Engineer: The target is cytochrome b from the Rhizobium/Agrobacterium group, possibly just one domain: METVVYGFQISPDFDDEFVFAATQERCQEECVQHRNDILTSSDQYGAHNPLGAMAIYRFTLKSLSTNELLTVLNDEHLDLLKNAVVERKLVAVVAE

The starting nanobody, numbered sequentially, is: QVQLQESGGGLVQAGGSLRLSCAVSGSISRPVIQDWYRQAPGKQRELVASLLSSDNTGYADSVKGRFTITRDNAKNTVYLQMNSLKPEDTAVYYCHALRYTYRRGRTAENYWGQGTQVTVSS

Modelled complex:
Amino acid sequence: METVVYGFQISPDFDDEFVFAATQERCQEECVQHRNDILTSSDQYGAHNPLGAMAIYRFTLKSLSTNELLTVLNDEHLDLLKNAVVERKLVAVVAE
Amino acid sequence: QVQLQESGGGLVQAGGSLRLSCAVSGSISRPVIQDWYRQAPGKQRELVASLLSSDNTGYADSVKGRFTITRDNAKNTVYLQMNSLKPEDTAVYYCHALRYTYRRGRTAENYWGQGTQVTVSS
């Protein structure tokens, strides 16, 4: 049985690091908040350039064997994207 | 442990140039904001340049047009190119990085370097 999660890019510069949520709606809400926090942290010089667009992906994960799951749980350097993802589908873009 | 390490500071004559580097040691996820600050004697620390992405940078008015912040994403290293230096640029320069973690909700983590001295003689 396949599992679906949603992930947003943490920066427009990176396509290999994401924050995940259980639903598309929640993922988009978190992405919007994340973008707002970045912009308000940098606003001291009146920099009002929009951030680049940040993608929301739907990730389909394969079922893991017990051994694969133990590897993921015990190896804090294990990259979920490299080990479990069967499909990554662009489902939204958050832009300003 | 995770540390930011500045390098490239020193003494330079007015009108000269320096390039500061900020390297990350240790194992961390990529920061989402990377900045340079400076602090001159008797003054408060001030933001000099900020990088949110390769296409979204900001500068203090006093350095705009003279300083350029860039990032080498492969090395996770941030640079500050400082041209047309003036005696008033004399300060200790600090790099700063911000990242977010999401293990138990959203948490901001701030990292600071120890600073590098820049001295501009007239």

Analyst: All structures and outcomes here are computed predictions, not measurements.

Engineer: Y to F at position 100 in CDR3: good idea or bad idea for binding?

Analyst: Good idea: predicted affinity rises, and this design becomes the parent. Tyrosine packs against the target's D37, while phenylalanine also reaches H34 and I38 on the same helix. Removing the hydroxyl probably lets the ring settle against that partly nonpolar surface.

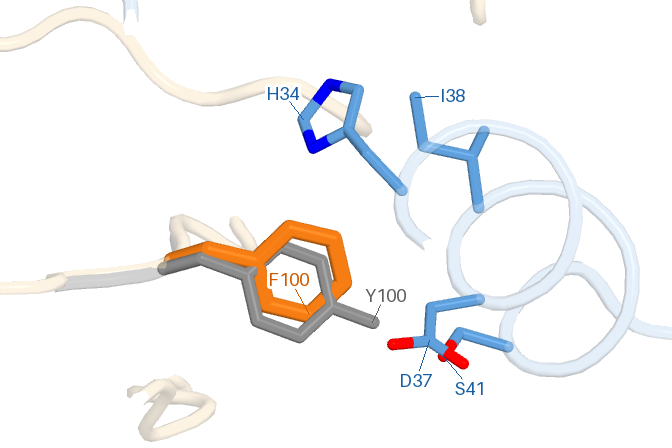
Y to F at position 100, with the old side chain gray, the new one orange, and target H34, D37, I38 and S41 blue. The close-ups each come from a single predicted structure, whose polar contacts are dashed; the discussion ignores those that don't recur across predictions.

Engineer: Does combining I to Y at 28 in CDR1, S to H at 54 in CDR2 and R to Y at 106 in CDR3 enhance binding?

Analyst: No, predicted binding is about the same, so the parent stays. Position 28 moves from the target's H77 to E76, and H54 keeps the hydrogen bonds to target D13 while adding packing. Y106 trades salt bridges with target E30 and D37 for a hydrogen bond to E30. Gains and losses may cancel.

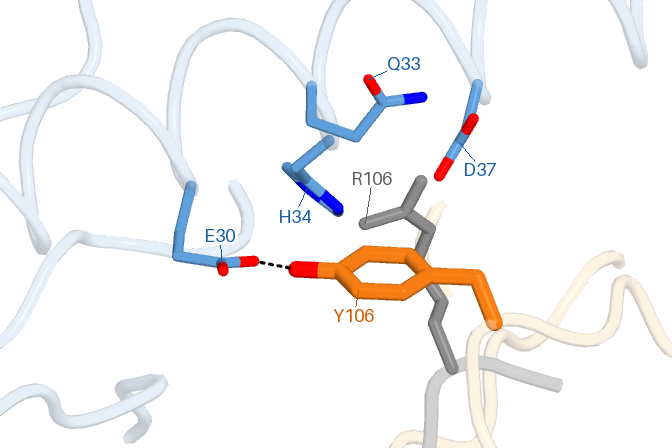
R to Y at position 106, with target E30, Q33, H34 and D37.

Engineer: Does a design with I to S at 28, G to S at 58 in CDR2 and Y to F at 102 in CDR3 lose affinity?

Analyst: No, it gains predicted affinity and becomes the parent. S28 leaves the target's H77, while S58 packs against target Q44, where glycine only grazed Y45. F102 stays on target V19 but gives up the hydrogen bond to H34. No single substitution can take the credit.

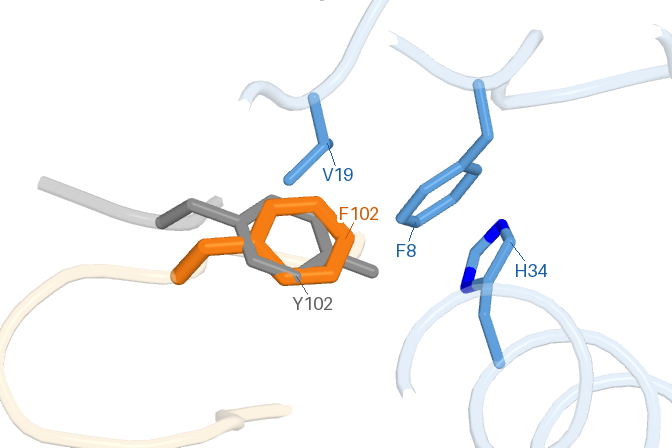
Y to F at position 102, with target F8, V19 and H34.

Engineer: Is T to S at position 57 in CDR2 a good idea?

Analyst: No, predicted binding drops, so threonine stays. Both residues only brush the target's N49, which explains little. However, the binder's L52 loses target I38, and its S53 loses P12 and L51. Threonine's branching may help hold CDR2 in shape.

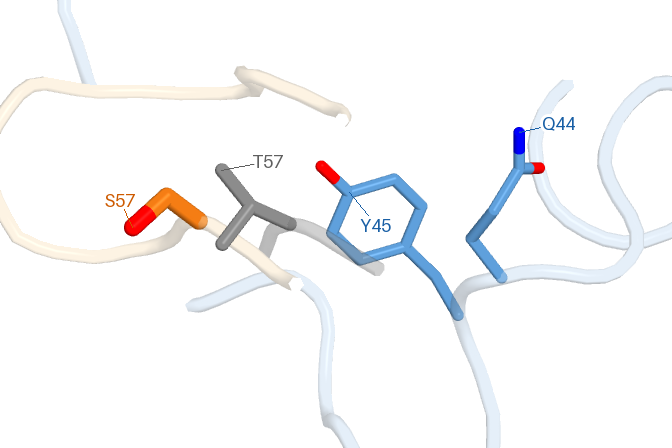
T to S at position 57, with target Q44 and Y45.

Engineer: Does S to G at position 53 in CDR2 enhance binding?

Analyst: No, it reduces predicted binding. Serine packs on the target's P12 and hydrogen-bonds to the backbone of L51, whereas glycine makes a backbone bond to S11. The binder shifts, and its I33 leaves target I38 and S41. Serine probably helps anchor the loop, and the parent keeps it.

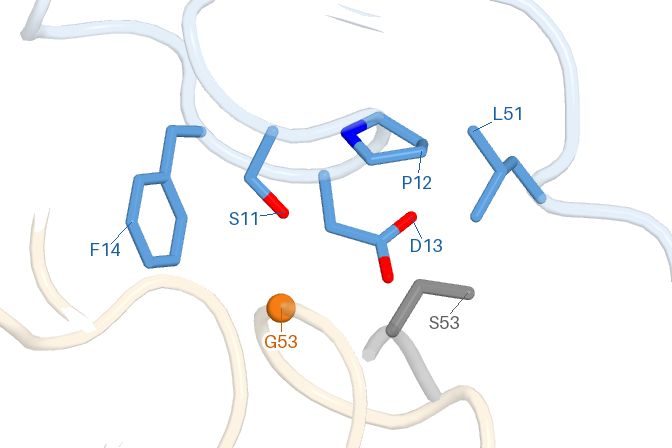
S to G at position 53, with target S11, P12, D13, F14 and L51.

Engineer: Is affinity lost with L to I at 52 in CDR2, S to G at 53 and T to S at 101 in CDR3?

Analyst: Yes, predicted affinity falls, and the parent stays. The binder shifts again: position 52 trades the target's I38, S42, Q44 and L51 for H48, and G53 makes only glancing contacts. Neither residue at 101 touches the target consistently. Glycine at 53 is unfavorable alone, so it may account for this.

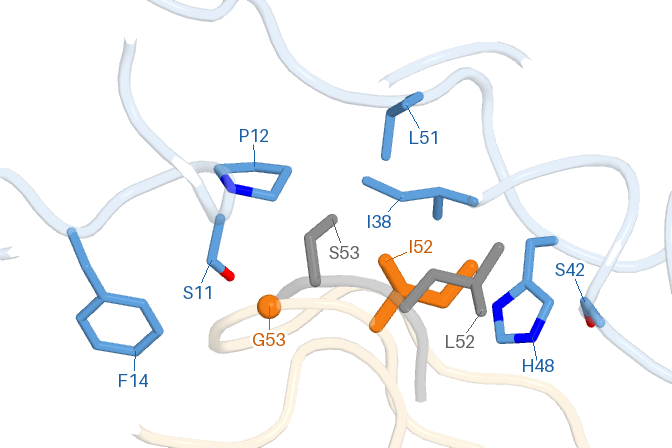
L to I at 52 and S to G at 53, with target S11, P12, F14, I38, S42, H48 and L51.

Engineer: T to P at position 57: good or bad for binding?

Analyst: Bad: predicted binding drops sharply, so proline is set aside. It gains a backbone hydrogen bond to the target's N49, but the binder's framework residues Y37 and L47 lose their hydrogen bonds to target D43 and Y45. Proline's rigid ring may distort CDR2 and disturb the neighboring framework's fit.

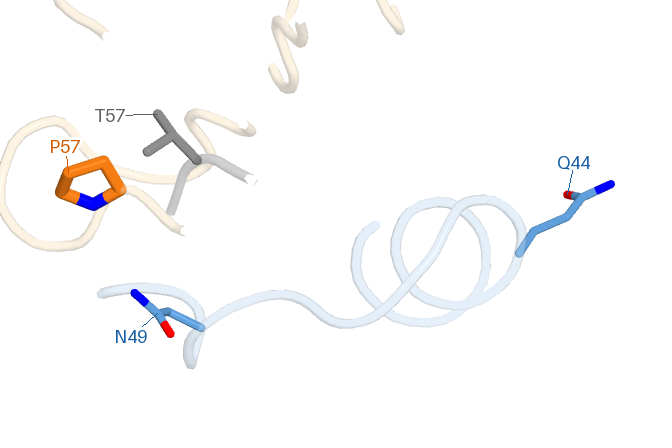
T to P at position 57, with target Q44 and N49.

Engineer: Does L to I at position 52 enhance binding on its own?

Analyst: No, predicted binding is essentially unaltered, and leucine stays. Isoleucine keeps the target's I38 and L51 while losing S42 and Q44, suggesting that the hydrophobic contacts matter most here. The binder's S53 also loses its hydrogen bond to L51, so that bond alone seems dispensable.

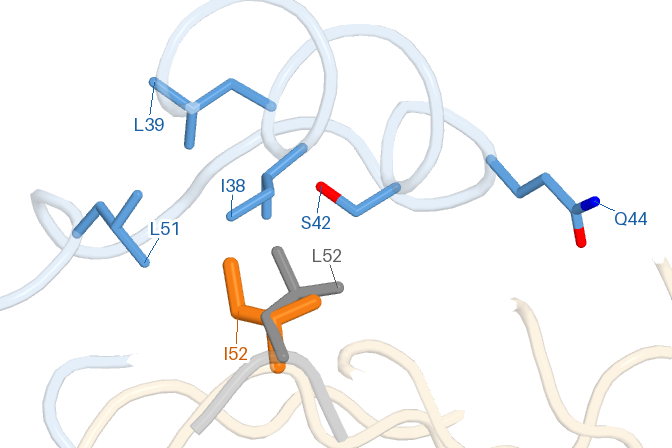
L to I at position 52, with target I38, L39, S42, Q44 and L51.

Engineer: Does the design with S to I at position 54 lose affinity?

Analyst: Yes, predicted affinity is lost, so serine stays. Isoleucine keeps the backbone hydrogen bond to the target's D13, but replaces the side-chain bond with packing. A carboxylate probably prefers a hydrogen-bond donor, which both serine and the earlier histidine offer.

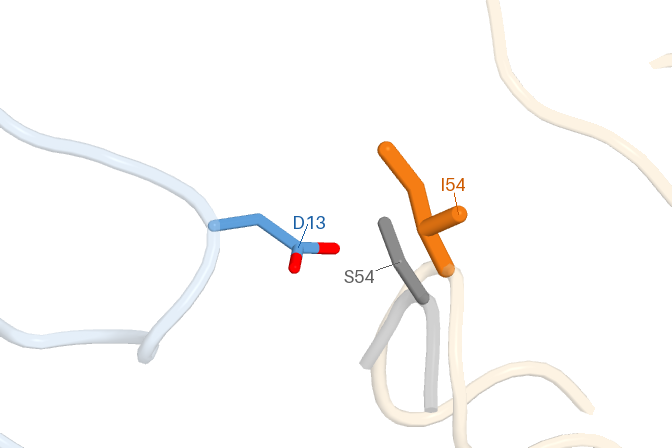
S to I at position 54, with target D13.

Engineer: Is N to Y at position 56 in CDR2 good for binding?

Analyst: No, predicted binding falls steeply, and the parent stays. Asparagine hydrogen-bonds to the target's Q44 and the backbone of N49 and P50, and packs on N49 and L51. Tyrosine retains only the packing on N49. Its ring seems too bulky to reproduce the small amide's bonds.

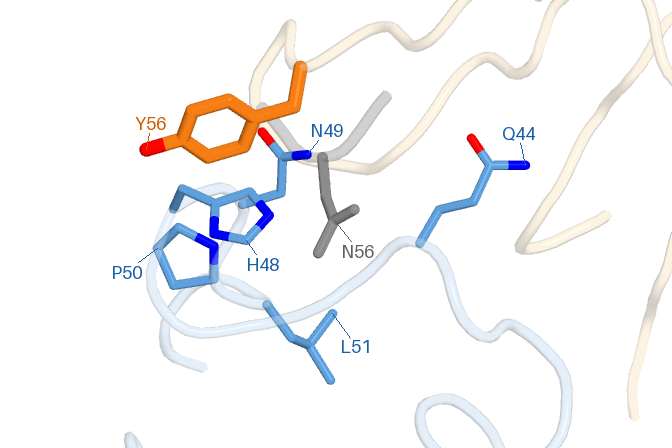
N to Y at position 56, with target Q44, H48, N49, P50 and L51.

Engineer: Does I to L at position 33 in CDR1 enhance binding?

Analyst: No, it reduces predicted binding, so isoleucine stays. Isoleucine rests on I38 and S41 of the target's helix, whereas leucine touches S42 instead. The two are equal in size and similarly hydrophobic, so the position of the branch probably decides the fit.

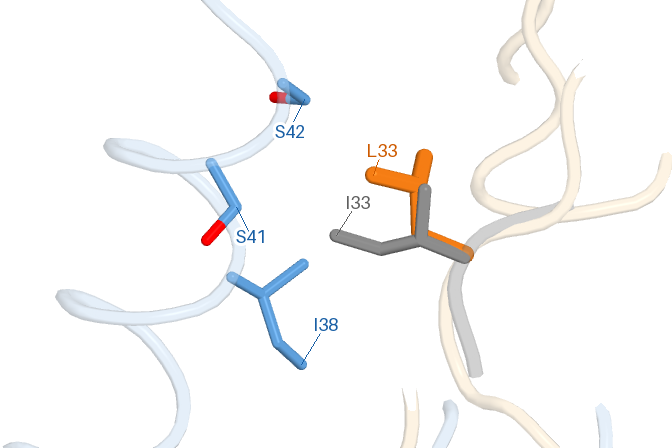
I to L at position 33, with target I38, S41 and S42.

Engineer: Does N to M at position 56 cost affinity?

Analyst: Yes, predicted affinity drops, though less than with tyrosine. Methionine packs against the target's L39 and L51 but makes none of asparagine's hydrogen bonds. Flexible hydrophobic packing apparently compensates only in part, and asparagine stays.

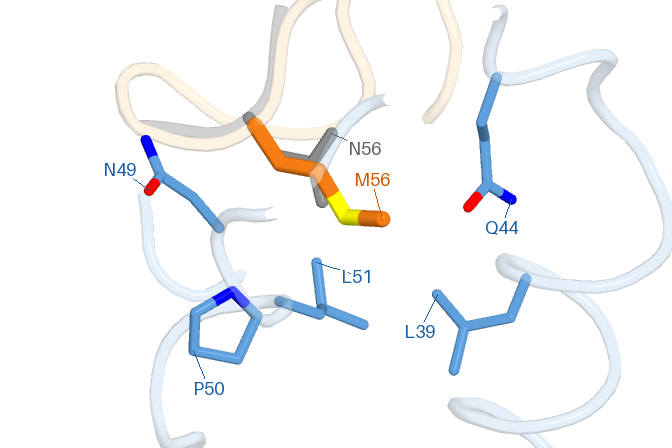
N to M at position 56, with target L39, Q44, N49, P50 and L51.

Engineer: L to N at position 52: good idea or bad?

Analyst: Bad: the prediction is far worse, and leucine stays. No reliable bound arrangement emerges, so the new contacts are unknown. Since isoleucine is tolerated, a polar amide probably suits the hydrophobic patch at the target's I38 and L51 poorly.

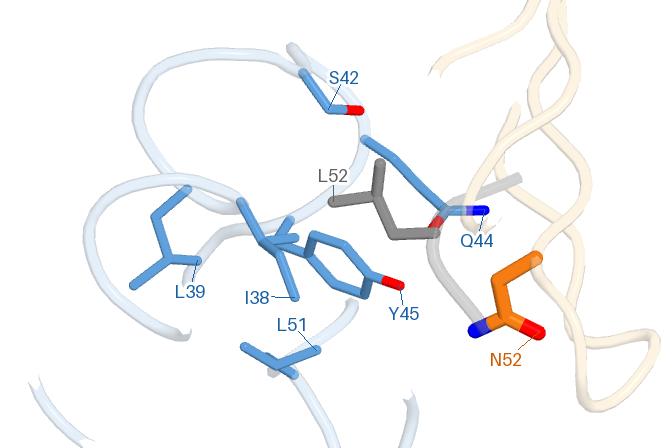
L to N at position 52, with target I38, L39, S42, Q44, Y45 and L51.

Engineer: Do S to E at 29 in CDR1, L to T at 52 and N to Q at 56 together enhance binding?

Analyst: No, they greatly reduce predicted binding, leaving the binder's placement uncertain and the parent unchanged. Glutamate could repel the target's E17, which S29 hydrogen-bonds to. Threonine offers less hydrophobic surface, and glutamine may overshoot asparagine's partners. These possibilities cannot be separated.

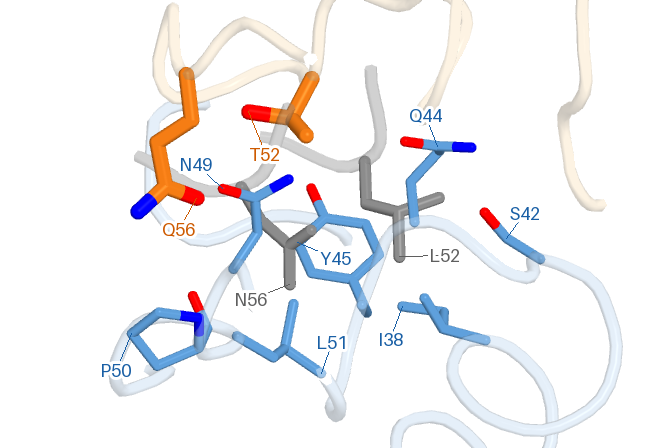
L to T at 52 and N to Q at 56, with target I38, S42, Q44, Y45, N49, P50 and L51.

Engineer: Is affinity lost with S to Y at 28, I to Y at 33 and F to M at 102?

Analyst: Yes, predicted affinity falls heavily, with no dependable model of the complex, so the parent stays. Tyrosine at 33 might crowd the target's I38 and S41, and methionine removes the ring against V19. Tyrosine at 28 appeared earlier in a neutral design, but no culprit is isolated.

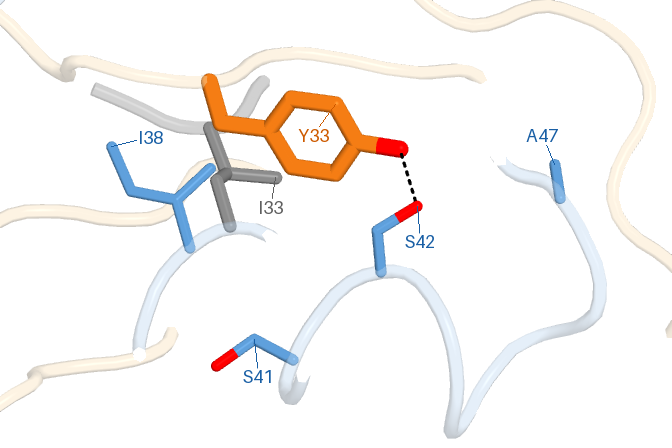
I to Y at position 33, with target I38, S41, S42 and A47.

Engineer: Is L to I at position 98 in CDR3 a good idea?

Analyst: Yes, predicted affinity rises, making this the parent. Leucine hardly reaches the target's S41, while isoleucine packs against it, probably because it branches nearer the backbone. The binder's S50 also gains a hydrogen bond to target S42, L52 reaches L39, and R106 forms a salt bridge with E30 while leaving H34.

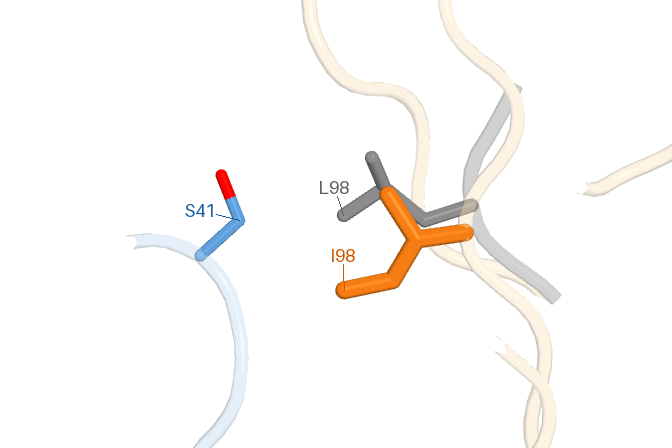
L to I at position 98, with target S41.

Engineer: Does R to Y at position 106 enhance binding by itself?

Analyst: No, it reduces predicted binding, so arginine stays. Arginine forms salt bridges with the target's E30 and D37 and hydrogen-bonds to Q33, while tyrosine only packs on E30. This acidic helix face seems to favor positive charge. The earlier neutral result involved another parent and two other substitutions, which may have masked the cost.

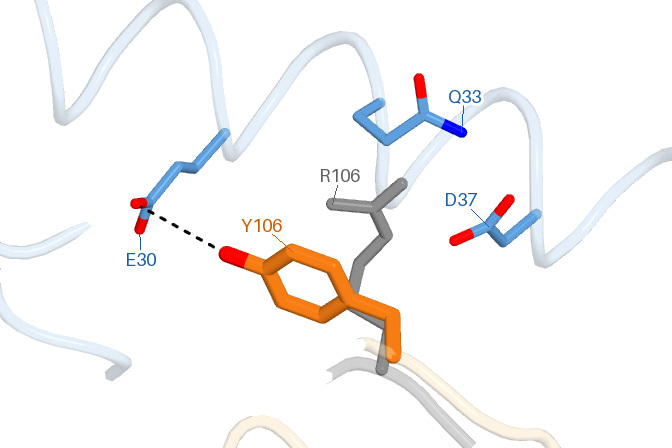
R to Y at position 106, with target E30, Q33 and D37.

Engineer: Which design is best overall?

Analyst: The one carrying S28, S58, I98, F100 and F102. Its predicted binding is far better than the start's, with a moderately confident interface: QVQLQESGGGLVQAGGSLRLSCAVSGSSSRPVIQDWYRQAPGKQRELVASLLSSDNTSYADSVKGRFTITRDNAKNTVYLQMNSLKPEDTAVYYCHAIRFTFRRGRTAENYWGQGTQVTVSS

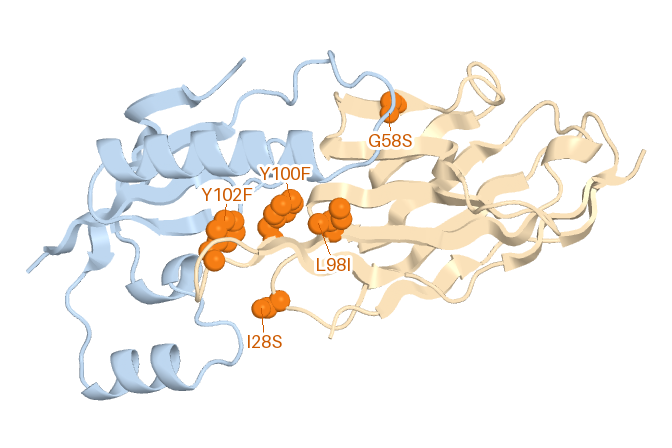
The final complex, with the target pale blue, the binder pale orange and side chains that differ from the start as orange spheres.

Engineer: What does this target want from a binder?

Analyst: The predictions favor precisely shaped hydrophobic side chains against the target's helix from H34 to S41: isoleucine at binder positions 33 and 98, phenylalanine at 100, and leucine or isoleucine at 52. Against the target's loops, they favor small polar residues in CDR2, namely S53, S54, N56 and T57.

Arginine at 106 suits the target's E30 and D37. The binder's R30 and R71 likewise pair with acidic target residues, and its Y37 and L47 hold target D43 and Y45, though these four positions are not varied.

The predictions disfavor polar residues at 52, glycine at 53, serine or proline at 57, and hydrophobic replacements that remove the side-chain hydrogen bonds at 54 and 56.